Side-chain changes in a minibinder designed against HpaR

The target is the homoprotocatechuate degradation operon regulator HpaR from an unclassified Bartonella.

Target sequence: MKNMEQISFIKNCLAVSLLRAREIITRDLRSMLAEFDMTEQQWRVLRVLREESPLEATELANRSCILSPSLTRILRTLEKRDFIIREKDPSDSRRSLLALSREGIEMIDKITPVGEAIYGAFVERFGKEKFQQLLTLLHEIEEMQSS

Starting binder sequence: DDDDDDDDDDDDDREFARRFARFALKRLRSERRRFRRKGQADDEERKELDKLEKELEKYRDDRGDSSGRDAFAAAIAAFIKFLRLERRIRRRAQ

Backbone model:
Amino acid sequence: MKNMEQISFIKNCLAVSLLRAREIITRDLRSMLAEFDMTEQQWRVLRVLREESPLEATELANRSCILSPSLTRILRTLEKRDFIIREKDPSDSRRSLLALSREGIEMIDKITPVGEAIYGAFVERFGKEKFQQLLTLLHEIEEMQSS
Amino acid sequence: DDDDDDDDDDDDDREFARRFARFALKRLRSERRRFRRKGQADDEERKELDKLEKELEKYRDDRGDSSGRDAFAAAIAAFIKFLRLERRIRRRAQ
């Protein structure tokens, strides 16, 4: 039975539940991205850069929720595929800025409507009211870290 | 030819349509197997699934009589129709 004592000692169960939920929610998107030889992490990097470019690598890592060592490998792959451009900061030549290439913009813009459709299908199946409630709770958790 | 920008853009769009259709077909066929195992989908729904599968096969096989951009948009529309049909079948089975 769910009471405060039971909930508090099963904190790890919540974390596992969130991981499982994430897997279910992202399944179709990950499968679609695989047809374009793209991982979800690569896609997140492109999405962040699509919203704001150019960005320094540390800021990109934070906003994409990717650990810096992993991001370094991802950026190398995306640069090799011509989806991003690495430029030197004019004010500090030791610093690199990352931006989308034209090819990167085209790729992300073409697949965004598909991602929206996949996400929308999940929302309709789950229930719009439950989806809104879930987002509100997740944002409240995020706010516990701000300040 | 190879240096023509219009031909290169259309070839790229056709490649996108082909890759997307491949994904969409995998997803549709996987779900059809599930429906068969669970005894879901009536005769009309099966006919709709057949129509969508054939349409997606056309785009996977690049048998377009339309531009690559139009083929990509049509493949997306067919997949969205499939997602809506899937939801109806699952809701009715609940």
């Amino acid at each position: 039975m769910k009471n405060m004592e039971q909930i508090s000692f099963i904190k790890n169960c919540l974390a596992v539940s969130l991981l499982r939920a994430r897997e279910i929610i992202t399944r179709d998107l990950r499968s679609m991205l695989a047809e374009f030889d793209m991982t979800e992490q690569q896609w997140r990097v492109l999405r962040v850069l699509r919203e704001e470019s150019p960005l320094e690598a540390t800021e990109l890592a934070n906003r994409s929720c990717i650990l810096s060592p992993s991001l370094t490998r991802i950026l190398r792959t995306l640069e090799k595929r011509d989806f991003i451009i690495r430029e030197k900061d004019p004010s500090d030549s030791r610093r690199s800025l990352l931006a989308l290439s034209r090819e990167g913009i085209e790729m992300i813009d073409k697949i965004t409507p598909v991602g929206e459709a996949i996400y929308g299908a999940f929302v309709e199946r789950f229930g719009k009211e439950k989806f809104q409630q879930l987002l509100t709770l997740l944002h409240e958790i995020e706010e516990m870290q701000s300040s | 030819d190879d240096d023509d920008d219009d031909d290169d853009d259309d070839d790229d769009d056709r490649e996108f349509a082909r890759r997307f259709a491949r994904f969409a077909l995998k997803r549709l066929r996987s779900e059809r197997r599930r429906f068969r195992r669970k005894g879901q989908a009536d005769d009309e729904e099966r006919k709709e699934l057949d129509k969508l599968e054939k349409e997606l096969e056309k785009y996977r096989d690049d048998r377009g009589d339309s531009s690559g951009r139009d083929a990509f948009a049509a493949a997306i529309a067919a997949f969205i129709k499939f997602l809506r049909l899937e939801r109806r079948i699952r809701r009715r089975a609940q």

All structures and binding outcomes described here are computational estimates, and none has been tested by experiment.

The first step, Ile80Trp in binder helix 3, leaves predicted binding about the same. Ile80 rests on target Ala117, and the larger tryptophan also reaches Gly120, Ala121 and Glu124. The site evidently has room for a big ring, but the wider contact brings no clear benefit, and the starting design remains the current lead.

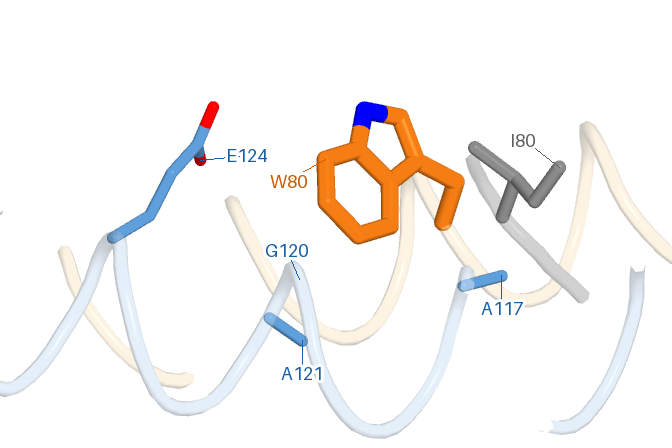
Ile80Trp beside target Ala117, Gly120, Ala121 and Glu124, with the old side chain in gray, the new one in orange and target residues in blue. These views use one predicted model apiece and draw its polar contacts as dashes; the text follows the consensus of the predictions, so the two can differ.

Arg87Lys, further along helix 3, also makes little difference to predicted binding. Arginine lies against target Glu124 and forms a salt bridge with it. Lysine loses the packing but preserves the charge pair, which may be why the two behave alike. The change is not kept.

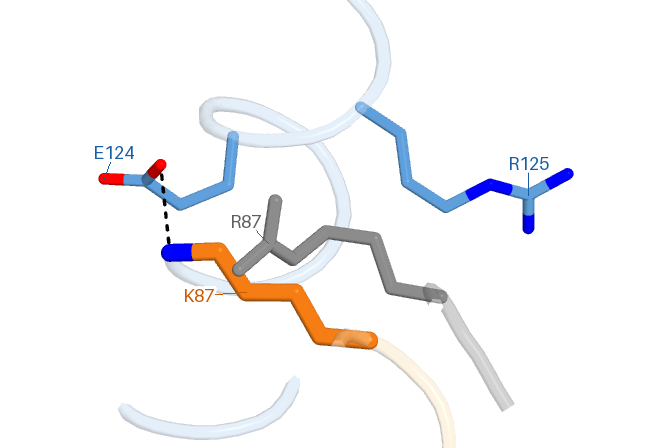
Arg87Lys with target Glu124 and Arg125.

Phe23Tyr/Phe72Tyr/Glu86Gln is a poorer predicted binder and is dropped. In the current lead, Phe23 of helix 1 sits among target Asp28, Ser31, Met32 and Glu35. In helix 3, Phe72 leans on target Lys110 and Glu86 only grazes Arg125. The variant cannot be placed reliably on the target. A new hydroxyl may be hard to accommodate at a packed site, but the three changes cannot be separated.

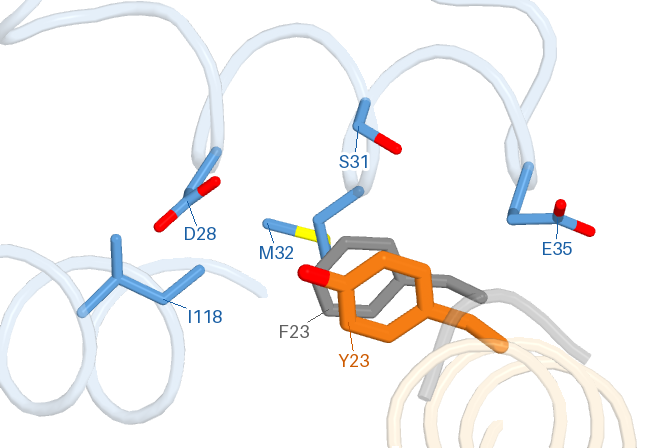
Phe23Tyr among target Asp28, Ser31, Met32, Glu35 and Ile118.

With Asp13Glu/Arg19Pro/Leu83Ile, predicted binding holds roughly steady. Glu13 preserves the salt bridge to target Lys110, and Ile83 preserves the contact with Ala121. Pro19 still touches target Glu35 and Phe36, but lacks the arginine's salt bridge to Asp37 and its hydrogen bond to the Glu35 backbone. Proline also tends to disrupt helices, so the contacts do not explain the absence of a penalty. The current lead stands.

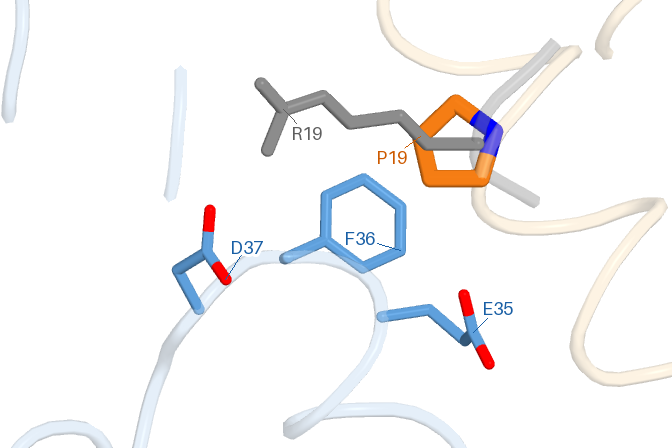
Arg19Pro next to target Glu35, Phe36 and Asp37.

Phe20Leu, in helix 1, is predicted to boost binding. Phenylalanine contacts target Met32 and Val114, whereas leucine retains only Val114. Elsewhere, binder Phe79 now meets Val114 and Leu83 gains Ala117, which suggests that the smaller side chain lets helix 3 settle against this hydrophobic surface. The variant becomes the current lead.

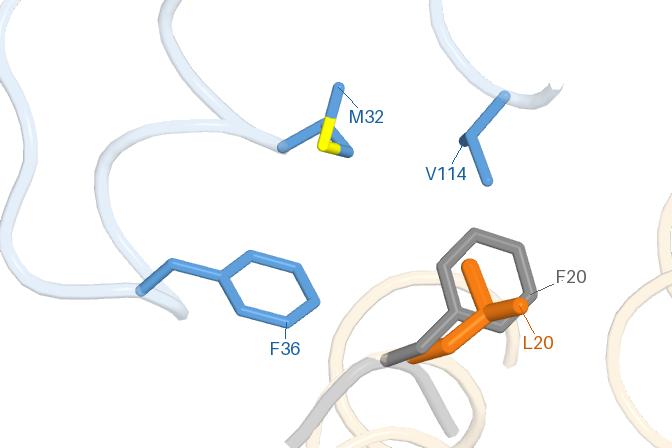
Phe20Leu with target Met32, Phe36 and Val114.

In the next step, Phe16Arg is predicted to diminish binding sharply. The helix 1 phenylalanine nestles against target Phe36, Lys110 and Ile111, and with arginine in its place no dependable complex emerges. A positive charge is probably ill suited to a largely nonpolar site bordered by a lysine. The change is discarded.

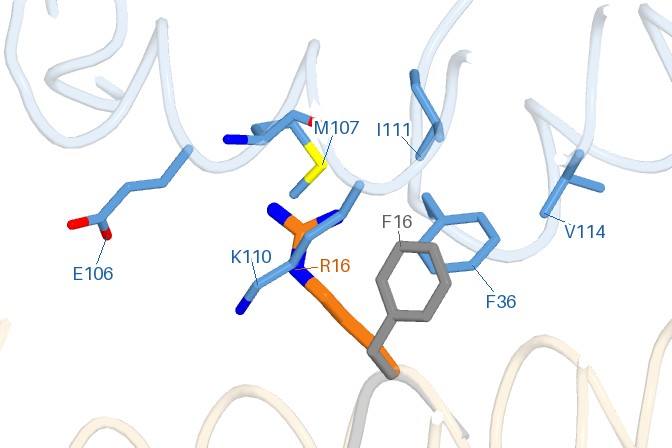
Phe16Arg, overlaid on the earlier design's pose, with target Phe36, Met107, Lys110 and Ile111.

At the same position, Phe16Met gives a poorer predicted binder. Methionine keeps target Phe36 and Lys110 and trades Ile111 for Met107. The side chain is still hydrophobic and the contacts are similar, so they offer no clear reason for the decline. Phe16 stays in the current lead.

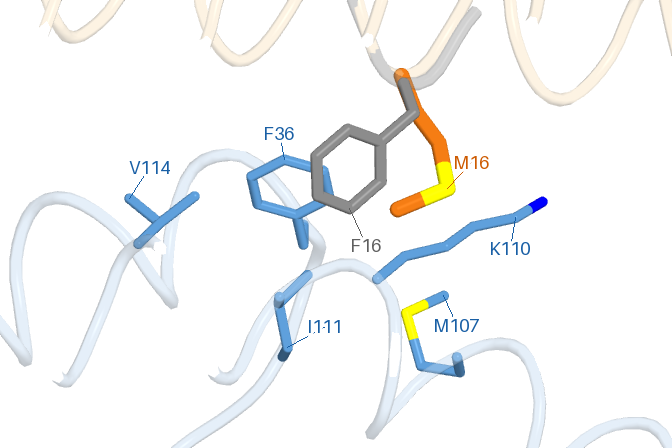
Phe16Met with target Phe36, Met107, Lys110 and Ile111.

Lys26Phe/Glu86Lys/Arg87Gln is predicted to diminish binding, and the binder adopts a different pose. Position 26 in helix 1 loses its salt bridge to target Glu35 and finds no lasting partner. Lys86, replacing a glutamate at the fringe of target Arg125, now pairs with Glu35 and hydrogen bonds to Ser31. Gln87 leaves target Glu124 for the target's Arg27. The redistribution of charge may favor this other arrangement, though no single change can be blamed, and none is kept.

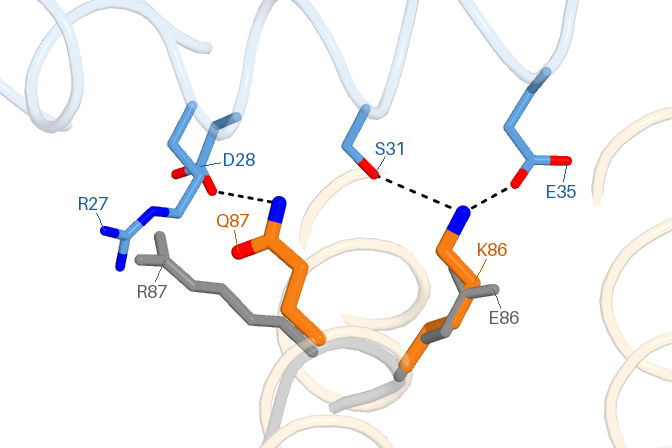
Arg87Gln and Glu86Lys near target Arg27, Asp28, Ser31 and Glu35, with the old binder overlaid on the new pose.

Arg87Asn yields a better predicted binder. The packing and salt bridge with target Glu124 give way to hydrogen bonds with Glu124, Arg125 and the backbone of Ala121, and binder Glu86 gains a salt bridge to Arg125. A short, neutral amide plausibly fits here because it can both donate and accept hydrogen bonds without bringing a positive charge near Arg125, as arginine and lysine do. This design, carrying Leu20 and Asn87, is now the current lead.

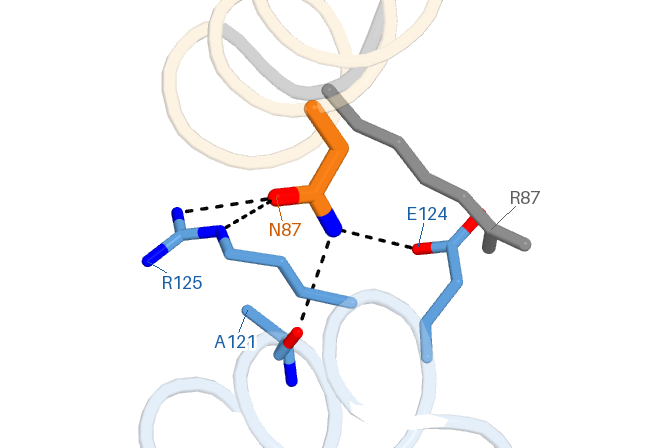
Arg87Asn with target Ala121, Glu124 and Arg125.

Phe16Arg/Leu83Ser/Arg90Met is a much poorer predicted binder, with no trustworthy placement on the target. In the current lead, Phe16 contacts target Phe36, Lys110, Ile111 and Val114, Leu83 covers Ala117 and Ala121, and Arg90 of helix 3 lies against the similarly charged Arg125. The earlier result for Phe16Arg alone makes it a likely contributor, and serine may also give up useful nonpolar packing. The variant is set aside.

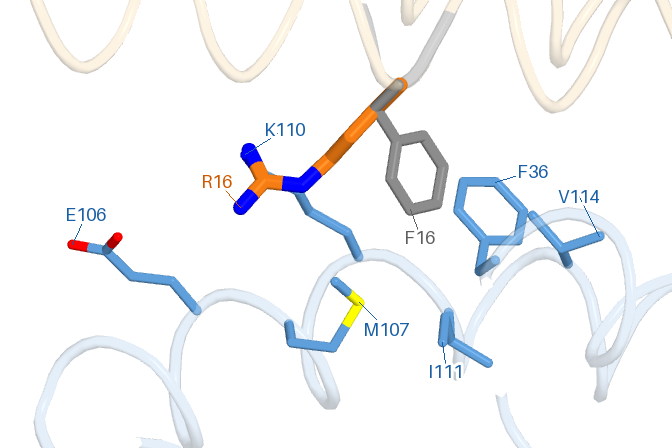
Phe16Arg, superimposed on the earlier design's pose, with target Phe36, Lys110, Ile111 and Val114.

Phe16Met, applied to the lead that carries Asn87, is predicted to boost binding. Methionine keeps target Phe36 and Lys110 while giving up Ile111 and Val114, so the contacts do not account for the gain. The same change was unfavorable when position 87 was arginine. Its effect may depend on how the rest of the binder sits, or may reflect variability in the predictions. Met16 is carried forward.

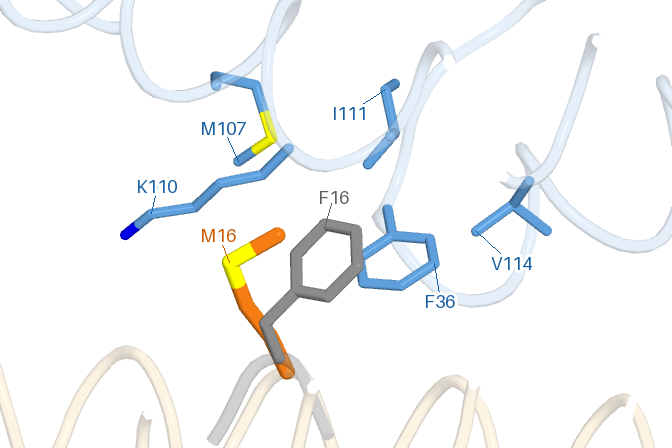
Phe16Met with target Phe36, Lys110, Ile111 and Val114.

The step Asp9Arg/Ala71Gln/Ile76Leu produces a better predicted binder. Asp9 in helix 1 has no persistent partner, whereas Arg9 forms a salt bridge with target Glu106. In helix 3, position 71 stays clear of the target, and Leu76 rests on Val114 as isoleucine did. The new charge pair is a plausible source of the gain, but it is not tested alone. All three changes enter the current lead.

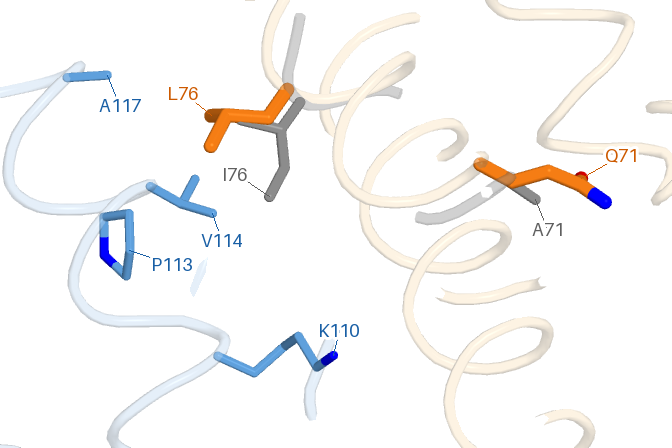
Ile76Leu and Ala71Gln, shown with target Lys110, Pro113, Val114 and Ala117.

Predicted binding is essentially unchanged by Ile80Lys. Lysine lies on target Ala117 just as isoleucine does, presumably through the nonpolar part of its side chain. Together with the tryptophan result, this suggests a permissive, partly exposed position. Ile80 is retained.

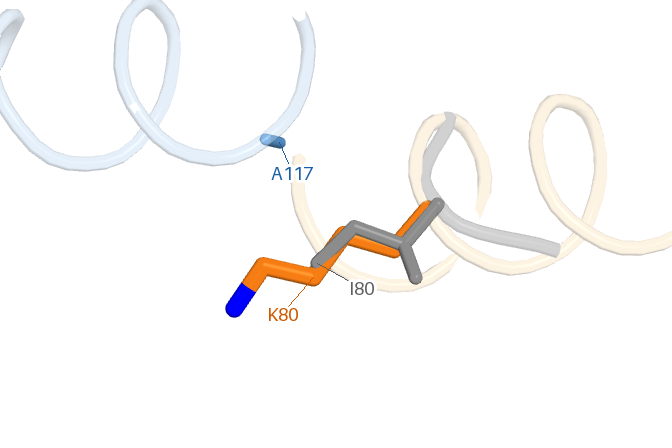
Ile80Lys against target Ala117.

Asp13Val/Gln40Ile/Arg90Tyr is about equal to the current lead as a predicted binder. Val13 replaces a salt bridge to target Lys110 with simple packing, and loop position 40 makes no stable target contact before or after. Tyr90 stays against target Arg125 without the arginine's like charge. Binder Asn87 also comes to rest on Arg125, while binder Arg27 is no longer close to it. Reduced repulsion may offset the lost salt bridge, or both effects may be small. The changes are not adopted.

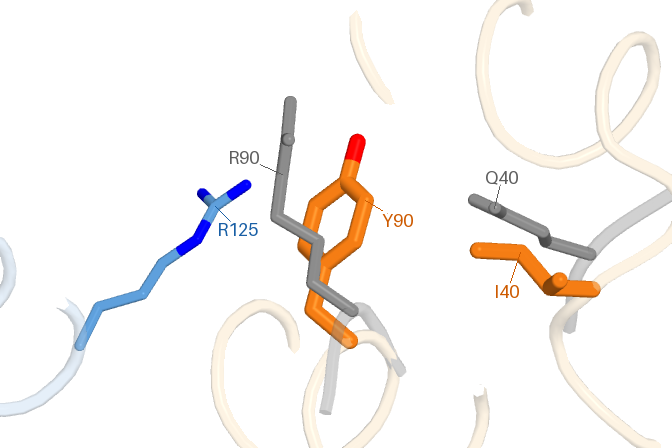
Arg90Tyr and Gln40Ile, shown with target Arg125.

Lys38Arg/Arg69Asp/Arg90Tyr neither boosts nor diminishes predicted binding appreciably. Position 38 in helix 1 remains out of steady contact, while position 69 in helix 3, previously unpaired, gains a salt bridge to target Lys110. Tyr90 again removes a like charge beside target Arg125, and binder Glu86 now packs against that arginine, but binder Phe79 loses Val114. These shifts yield no net advantage, and the current lead is unchanged.

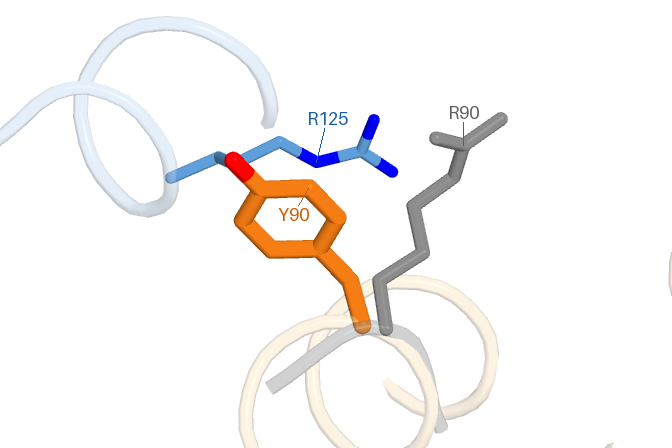
Arg90Tyr beside target Arg125.

The best design overall carries Asp9Arg/Phe16Met/Phe20Leu/Ala71Gln/Ile76Leu/Arg87Asn. It is a far better predicted binder than the starting design, and its interface is modelled with confidence.

Final binder sequence: DDDDDDDDRDDDDREMARRLARFALKRLRSERRRFRRKGQADDEERKELDKLEKELEKYRDDRGDSSGRDQFAAALAAFIKFLRLENRIRRRAQ

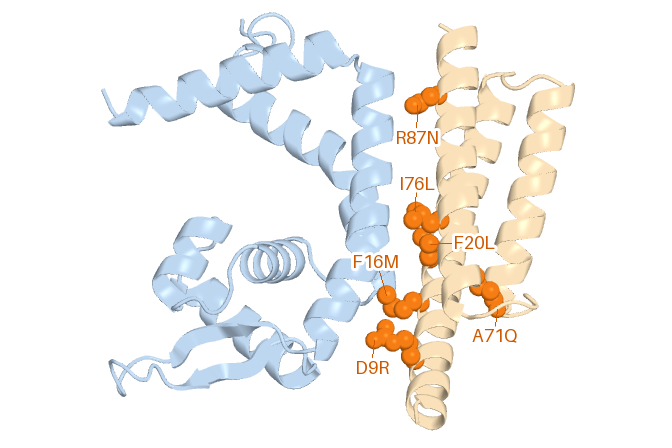
The final complex, with the target in pale blue, the binder in pale orange and side chains that differ from the start as orange spheres.

Against HpaR, the predictions favor a nonpolar center presented by binder helices 1 and 3. Position 16 needs a hydrophobic side chain for target Phe36, Met107 and Lys110, with the choice of methionine or phenylalanine depending on context. Leucine is preferred to phenylalanine at position 20, joining binder Leu76 and Phe79 around target Val114. Binder Phe23 covers target Ser31, Met32, Glu35 and Ile118, and binder Leu83 covers Ala117 and Ala121. Position 80 tolerates varied size and charge.

Around this center, the favored design matches the target's polar groups. Binder Arg9, Arg19 and Arg27 pair with target Glu106, Asp37 and Asp28, respectively, and binder Arg22 and Lys26 with Glu35. Binder Asp13 and Glu86 pair with target Lys110 and Arg125, although the salt bridges at positions 13 and 19 were each lost in combined changes without a net predicted cost. Position 87 does best with asparagine, which hydrogen bonds to target Arg125 and the Ala121 backbone. The clearest thing to avoid is arginine at position 16. The predictions also disfavor the combinations that add hydroxyls at positions 23 and 72 or rearrange the charges at 26, 86 and 87, and they do not reward extra bulk or an extra salt bridge automatically.